# Shaping a minibinder for a DarT domain

How can a small helical protein grip a surface that mixes oily patches with charges and exposed backbone? That is the problem posed by this site on a DarT domain-containing protein from Peptococcaceae. Its helices carry leucines and phenylalanines, while nearby strands and loops offer hydrogen-bonding groups and charges of both signs. Burying nonpolar surface is favorable, but burying a polar group without a partner is costly.

Target sequence: MQIMYHLSTKNLLPQILEEGIKMSEKDILPRIYLTDDRQWILKMAEFFTGLNKDIPKEELIIIELDISEISTNPDDMPVDFLPKQWDQSTKNEYPHHCFFTSEDIPISRIIKIYDLYGKHLVSPLQ

Starting binder, 94 residues: MSIKEIIRKIFESDPREEALELAREHREDLIEAGEEFDEEVRALFAELNELAQEIAADPNVPDATVRRFRAVQFQILAALIGEEEFWKSVYPLR

This is the structural model for those sequences.
Amino acid sequence: MQIMYHLSTKNLLPQILEEGIKMSEKDILPRIYLTDDRQWILKMAEFFTGLNKDIPKEELIIIELDISEISTNPDDMPVDFLPKQWDQSTKNEYPHHCFFTSEDIPISRIIKIYDLYGKHLVSPLQ
Amino acid sequence: MSIKEIIRKIFESDPREEALELAREHREDLIEAGEEFDEEVRALFAELNELAQEIAADPNVPDATVRRFRAVQFQILAALIGEEEFWKSVYPLR
Repeated sequence: MQIMYHLSTKNLLPQILEEGIKMSEKDILPRIYLTDDRQWILKMAEFFTGLNKDIPKEELIIIELDISEISTNPDDMPVDFLPKQWDQSTKNEYPHHCFFTSEDIPISRIIKIYDLYGKHLVSPLQ
Repeated sequence: MSIKEIIRKIFESDPREEALELAREHREDLIEAGEEFDEEVRALFAELNELAQEIAADPNVPDATVRRFRAVQFQILAALIGEEEFWKSVYPLR
């Protein structure tokens, strides 16, 4: 079993529990972003709430996934695009912990859903 | 080196750079011109994504070349829509 984590929002939870995590035709890139480390999810959450001040931390959720048999690639965000507040050591570690897949992730792969503070929200399939 | 300096350097002697500058200067007018322009830009970017995947899958292409191609692709997108919108578009919360 290979565990990875995905950052999402509570308003998408009903759709995710019905259809899984799906790419949209309107996405600029056909990708679902993943990390193998919960601490990296927290770094990304801080970055995104800094960009999108309309999205409070209480709206963020972490989806724990069994990514076995799902093809993943290291994220290829150029180093110069990574957040300026990250030190060089953090930027160098990014592709070792941050990945993407170009496959939809079915509900059967969702293990647990937490809020940003670790509170269980839903166990899917039931 | 800034992302804008990289874009400018790559396209400086290219008529495409001039077209990109015009697009940035008239962004609001282009958005008001309608969804058809936006669909064409998205379709072109989707073609670039297919090329990037093809290049990345070719074992004869060095990793540095793949990273350079992706960097240029992202720099063009960020120049067209702005850095904040670029991040929201590339990393949608879903």

Every structure here, and every gain, loss or tie, is computed rather than measured. Each mutant is compared with the parent, the best design so far. All changes are made in the binder, which begins without a reliably predicted position on the target.

## R70M

Binder R70, in helix 4, has no dependable contacts. What happens when uncharged methionine replaces it?

Result: The mutant is inferior by the score and is dropped. Its placement remains uncertain, so no contact explains the decline.

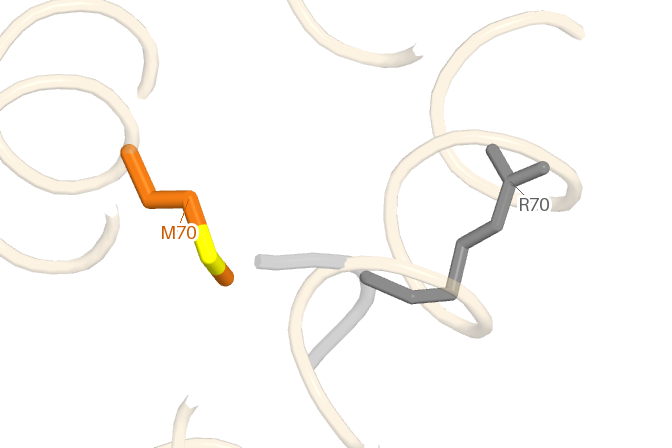
R70M with the old binder laid onto the new pose, old side chain gray and new orange; target residues, blue in these close-ups, are too distant to be drawn. Dashes in these pictures mark polar contacts in a single prediction; a bond that most other predictions lack is treated as absent in the text.

## F86W and W87F

These neighbors in binder helix 5 have no established target partners. How does the design fare when they trade aromatic rings?

Result: The swap is predicted to be harmful, and the parent stays. No trustworthy pose emerges, and neither change can be singled out.

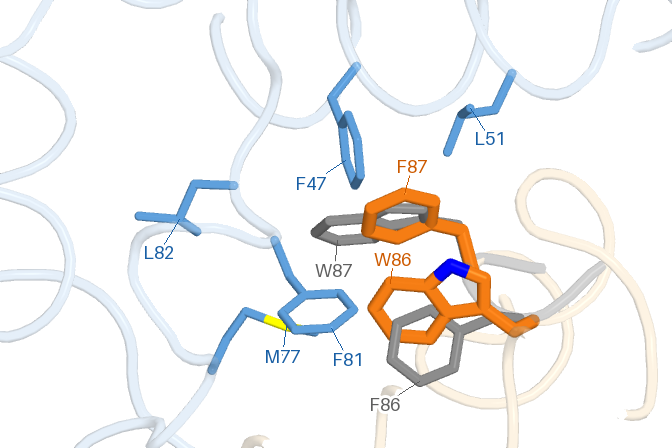
F86W and W87F with target F47, L51, M77, F81 and L82.

## I3E and F86Y

Neither binder I3, in helix 1, nor F86 has known contacts. What follows from making the first acidic and giving the second a hydroxyl?

Result: By the score, this pair is inferior and is set aside. Both changes add polarity, but the docking is too uncertain to say whether that matters.

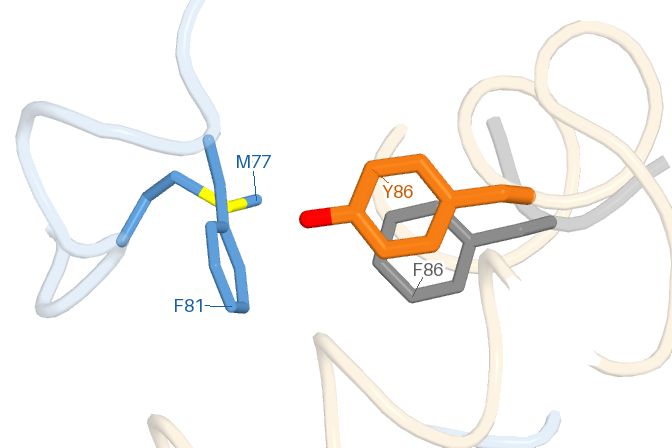
F86Y with target M77 and F81.

## W87R

Binder W87 has no assignable partner. What does a flexible, positive arginine do in place of its large ring?

Result: The change is predicted to be harmless, scoring about level with the parent, which is kept. Neither design docks convincingly, so the tie says little about what this position needs.

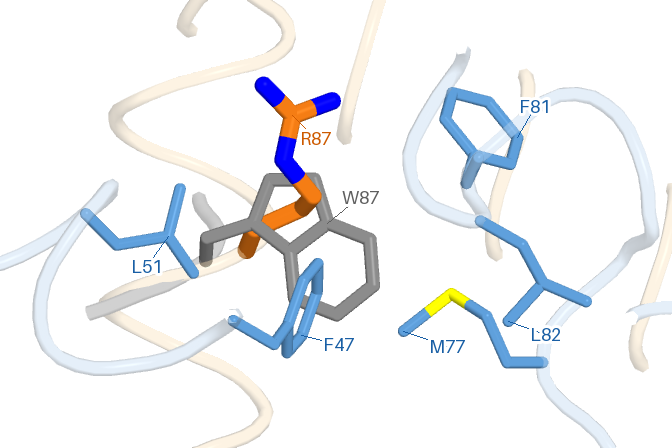
W87R with target F47, L51, M77, F81 and L82.

## R70K

Binder R70 has no defined contacts. How does lysine compare, with the same charge on a smaller end group?

Result: Lysine is inferior by the score and is discarded, with the pose still unresolved. Since methionine also falls short, something about arginine beyond its charge may matter.

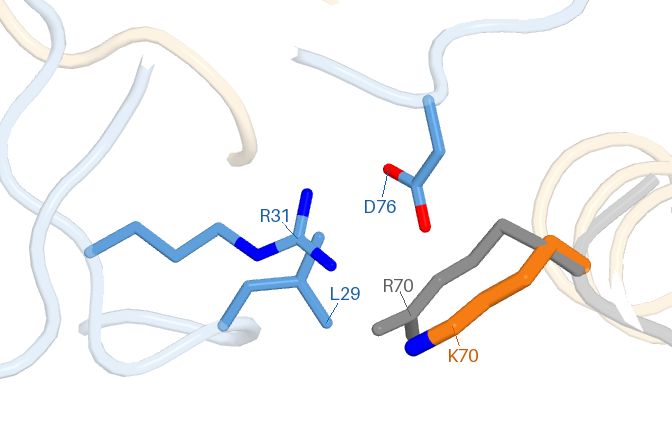
R70K with target L29, R31 and D76.

## I3V and K88T

Binder I3 and K88, the latter in helix 5, lack established contacts. What comes of shortening both and removing the lysine's charge?

Result: Together the changes are predicted to be harmless but offer no clear gain, so the parent stands. There is still no dependable interface to interpret.

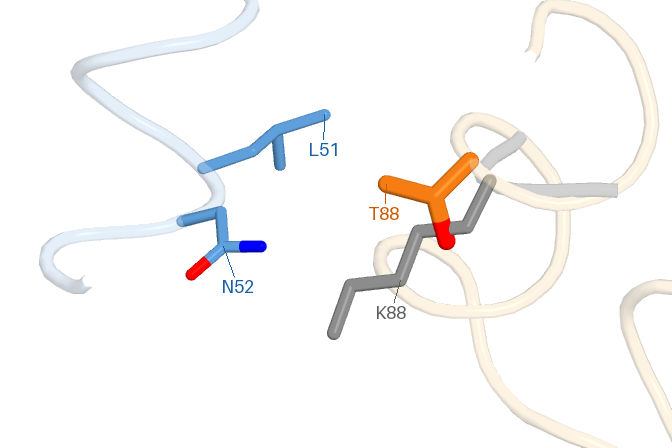
K88T with target L51 and N52.

## F74L and R94K

Binder F74 sits in helix 4 and R94 ends the chain, both without known partners. What if each becomes a smaller residue of similar character?

Result: The mutant is far superior by the score and becomes the parent, now with a credible pose. Binder L74 rests against target P78 and F81. Binder K94 lies against target D27 and I32, forms a salt bridge with D27 and hydrogen-bonds to the backbone of target R31, while its own backbone bonds to target H6 and S8.

Leucine plausibly suits the nonpolar patch, and lysine's compact charged tip may fit where arginine's broad one does not. The credit cannot be divided between them.

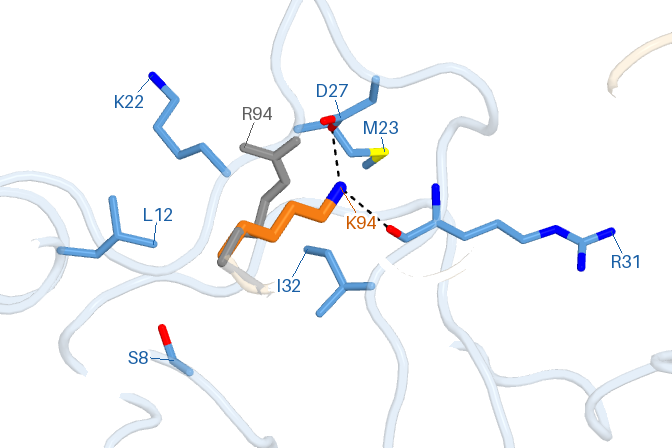
R94K with target S8, D27, R31, I32 and their neighbors.

## E12K and K94L

Binder E12, in helix 1, only grazes target P30, while K94 makes the polar network just described. What is the effect of reversing the first charge and removing the second?

Result: The pair is predicted to be very harmful and is rejected. The binder no longer docks reliably. Leucine cannot form a salt bridge with target D27, which is a likely cause, although E12K may contribute.

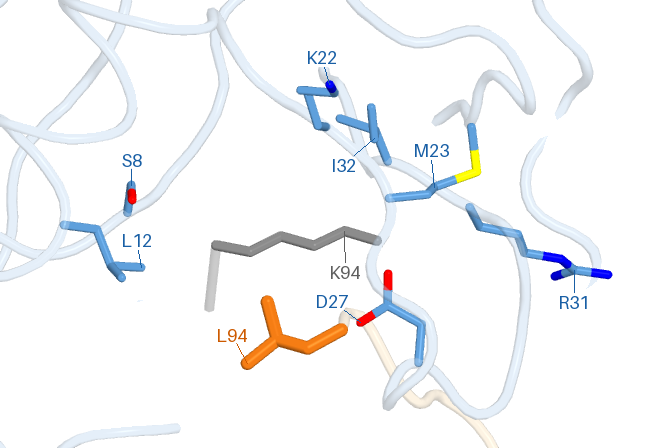
K94L laid onto the parent's pose, with target S8, D27, R31 and I32.

## L93P

Binder L93, in the terminal loop, nestles against target L7, T9, F48 and I55. How does a short, rigid proline perform here?

Result: This mutant is far inferior by the score, so leucine stays. The pose becomes uncertain. This parent may depend on leucine's reach across the patch, or may not accommodate proline's restricted backbone.

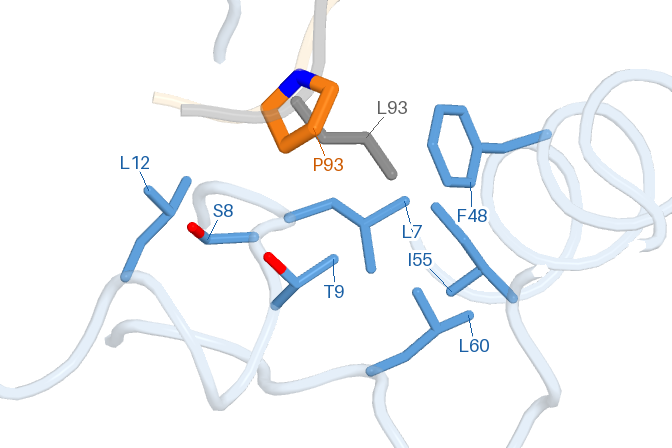
L93P with target L7, T9, F48, I55 and nearby residues.

## W87Y and L93M

Binder W87 lies against target F47, L51, M77 and F81, and L93 against target L7, T9, F48 and I55. What happens with tyrosine and methionine in their places?

Result: The combination is predicted to be strongly harmful and is not kept. No reliable pose survives. Tyrosine brings a hydroxyl to an oily surface and methionine is more flexible than leucine, so either could be responsible.

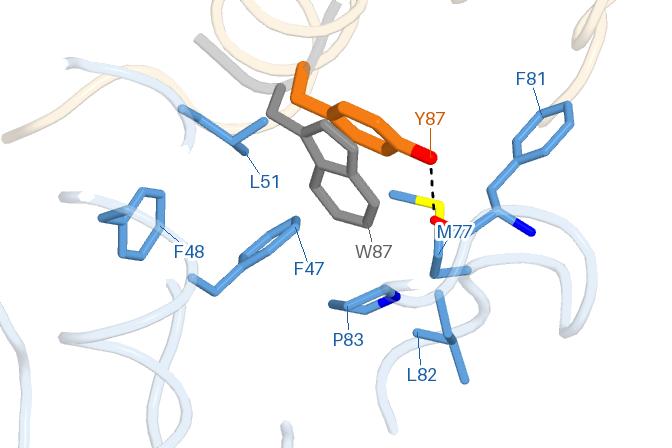
W87Y with target F47, L51, M77, F81 and their neighbors.

## Q75K and W87L

Binder Q75, in helix 4, touches target F81, and W87 covers target F47, L51, M77 and F81. How do a new positive charge and a smaller hydrophobic group fare together?

Result: The mutant is superior by the score and takes over as parent. Binder K75 retains the contact with target F81 and adds packing and a salt bridge with target D80. Binder L87 reaches the same residues as tryptophan did.

Elsewhere, binder R8, F11 and E83 gain contact with target L29, D76 and F81, respectively, while binder E84 and Y91 leave target L51 and M44. The new charge pair is an appealing explanation, but leucine may also fit better.

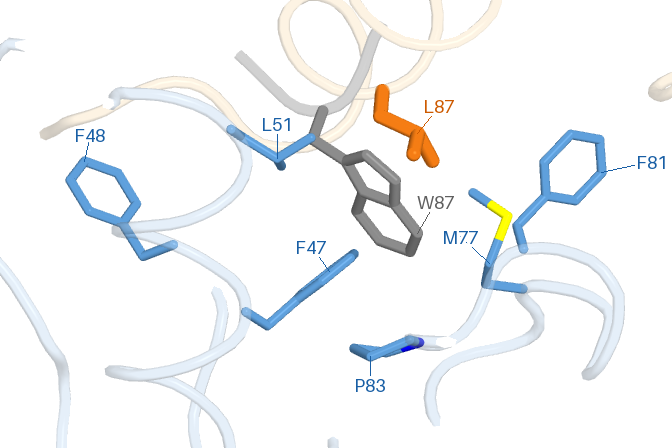
W87L with target F47, F48, L51, M77, F81 and P83.

## L74N and L93R

Binder L74 leans on target P78 and F81, and L93 now contacts just target T9 and F48. What if both leucines become polar?

Result: By the score, the mutant is far inferior, and it is dropped. Binder N74 hydrogen-bonds to target D76 and still touches P78, but loses F81. Binder R93 only brushes target L12.

The binder shifts: its K4 and I7 leave target I28, its R42 and F45 meet target K26 and I28, and its R70 approaches the similarly charged target R31. The new hydrogen bonds apparently cannot repay the lost nonpolar packing, though the two changes are not separated.

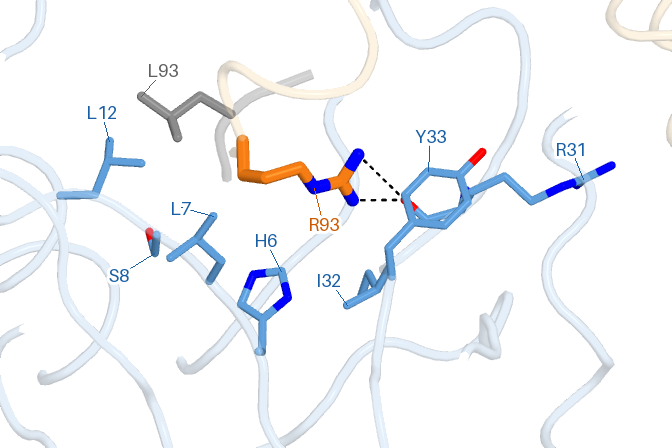
L93R with target H6, L7, S8, L12, R31, I32 and Y33.

## K75E

Binder K75 lies along target D80 and F81 and pairs with the charge of D80. What does reversing its charge do?

Result: Glutamate is predicted to be very harmful, and lysine remains. The docking loses its certainty, probably because attraction to target D80 turns into repulsion. This supports a role for charge here, without showing how much Q75K alone contributes.

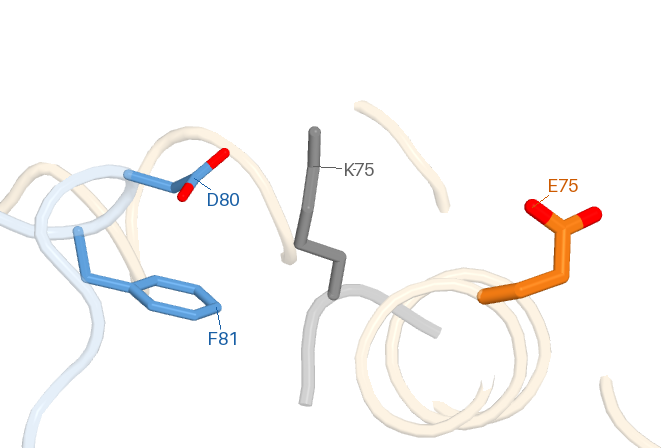
K75E laid onto the parent's pose, with target D80 and F81.

## L93P with K75 and L87 present

Binder L93 touches target T9 and F48 in the current parent. How does proline perform in this setting?

Result: Here it is predicted to be helpful, and the mutant becomes the parent. Binder P93 touches only target F48. Binder R8 loses its packing on target L29, and binder K94 its packing on target D27, though the salt bridge persists.

These contacts do not explain the gain. Leucine already covers less of the target than it did before Q75K and W87L, so it may be cheaper to replace, and proline may steady the tail. The same change can have opposite predicted effects in different parents.

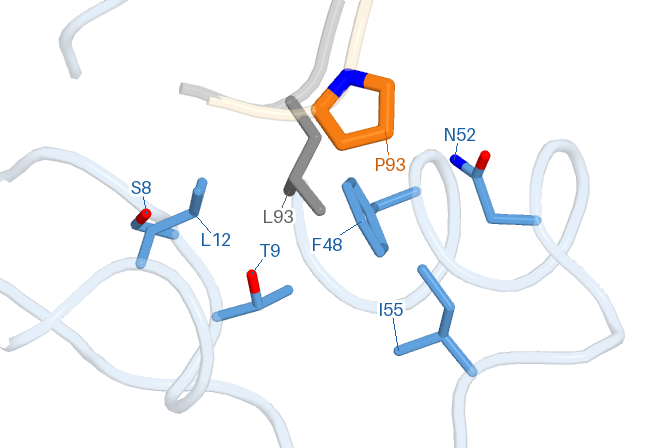
L93P with target S8, T9, L12, F48, N52 and I55.

## E83L and P93M

Binder E83, in helix 5, contacts target F81, and P93 contacts target F48. What comes of placing leucine and methionine beside these rings?

Result: The mutant is far inferior by the score and is discarded. It has no dependable pose, even though both new side chains are hydrophobic. A looser tail or the missing acid could be the cause.

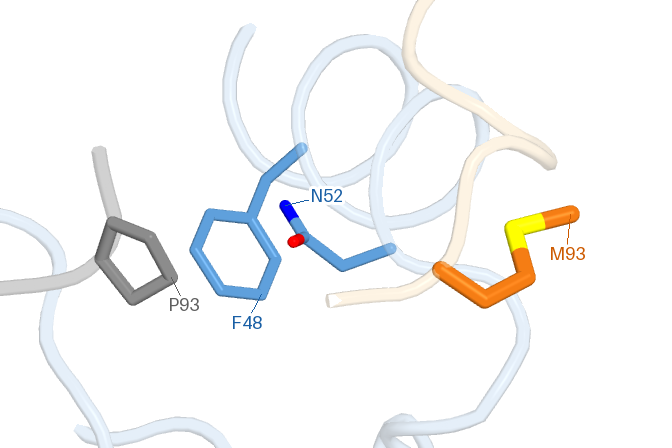
P93M laid onto the parent's pose, with target F48 and N52.

## K4L

Binder K4, in helix 1, lies against target I28 and hydrogen-bonds to the backbone of target E25. How does a purely nonpolar side chain compare?

Result: Leucine is predicted to be strongly harmful and is not adopted. It makes no lasting target contact. Binder I7, F11 and A71 lose target I28, D76 and P78, respectively. Binder E12 and L74 pick up target P30 and D76, and binder R70 nears the positive target R31. Lysine probably holds this edge in place by combining a long carbon chain with a hydrogen-bonding tip.

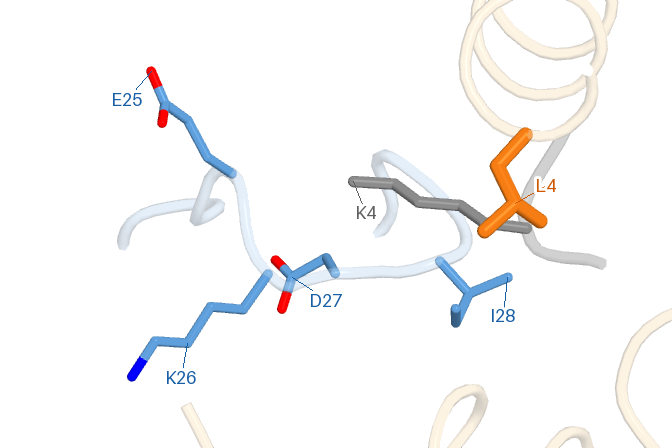
K4L with target E25, K26, D27 and I28.

## L87I

In the current parent, binder L87 sits against target L51, M77 and F81. What happens with its isomer, which branches closer to the backbone?

Result: Isoleucine is far inferior by the score, so leucine is retained. Binder I87 keeps target L51 and F81 but exchanges M77 for F47. Binder F86 and V90 also lose target M77, and binder K94 loses its backbone bond to target H6 while regaining packing on D27. The altered branching seems to disturb the fit of helix 5 and the tail beyond it.

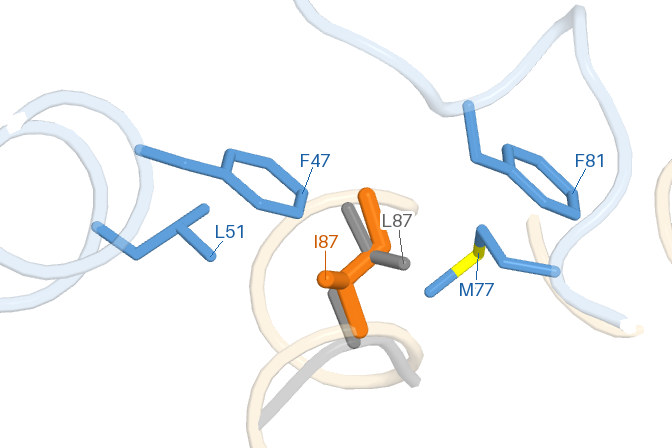
L87I with target F47, L51, M77 and F81.

## What this target wants from a binder

The best design carries F74L, Q75K, W87L, L93P and R94K. It is far superior to the start by the score, and its interface is predicted with confidence.

Final sequence: MSIKEIIRKIFESDPREEALELAREHREDLIEAGEEFDEEVRALFAELNELAQEIAADPNVPDATVRRFRAVQLKILAALIGEEEFLKSVYPPK

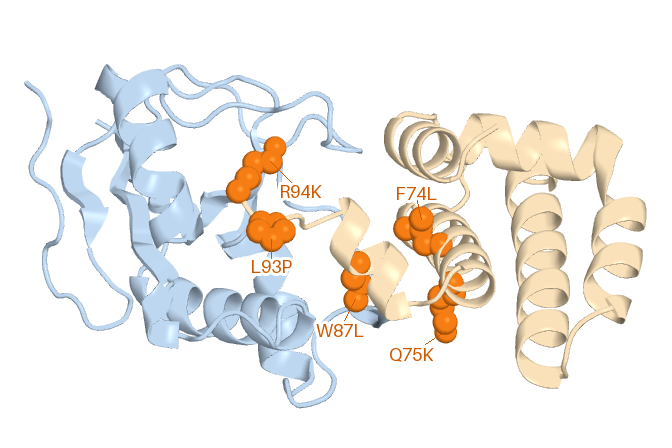
The final complex, with the target pale blue, the binder pale orange and side chains that differ from the start as orange spheres.

The predictions favor a closely fitted nonpolar center. Binder L74, A78, F86 and L87 gather around target F81, with F86, L87 and V90 covering target M77. Binder Y91 lies against target Y33 and F47 and hydrogen-bonds to target D75 and Y94, though neither it nor V90 is varied here.

Around that center, they favor long, positive side chains with specific partners. Binder K75 and R68 pair with target D80, binder K94 pairs with target D27 while its backbone bonds to target H6 and S8, and binder K4 and R8 bond to the backbone of the target loop from E25 to I28. At binder position 93, beside target F48, proline is favored only in the parent with K75 and L87.

The predictions argue against an acid at binder position 75, leucine at 4 and isoleucine at 87. With less certainty, because those changes come in pairs, they also discourage polar residues at 74 and 93 and removing the charge at 94. Shape and well-placed polar partners appear to matter more than simply adding hydrophobic surface.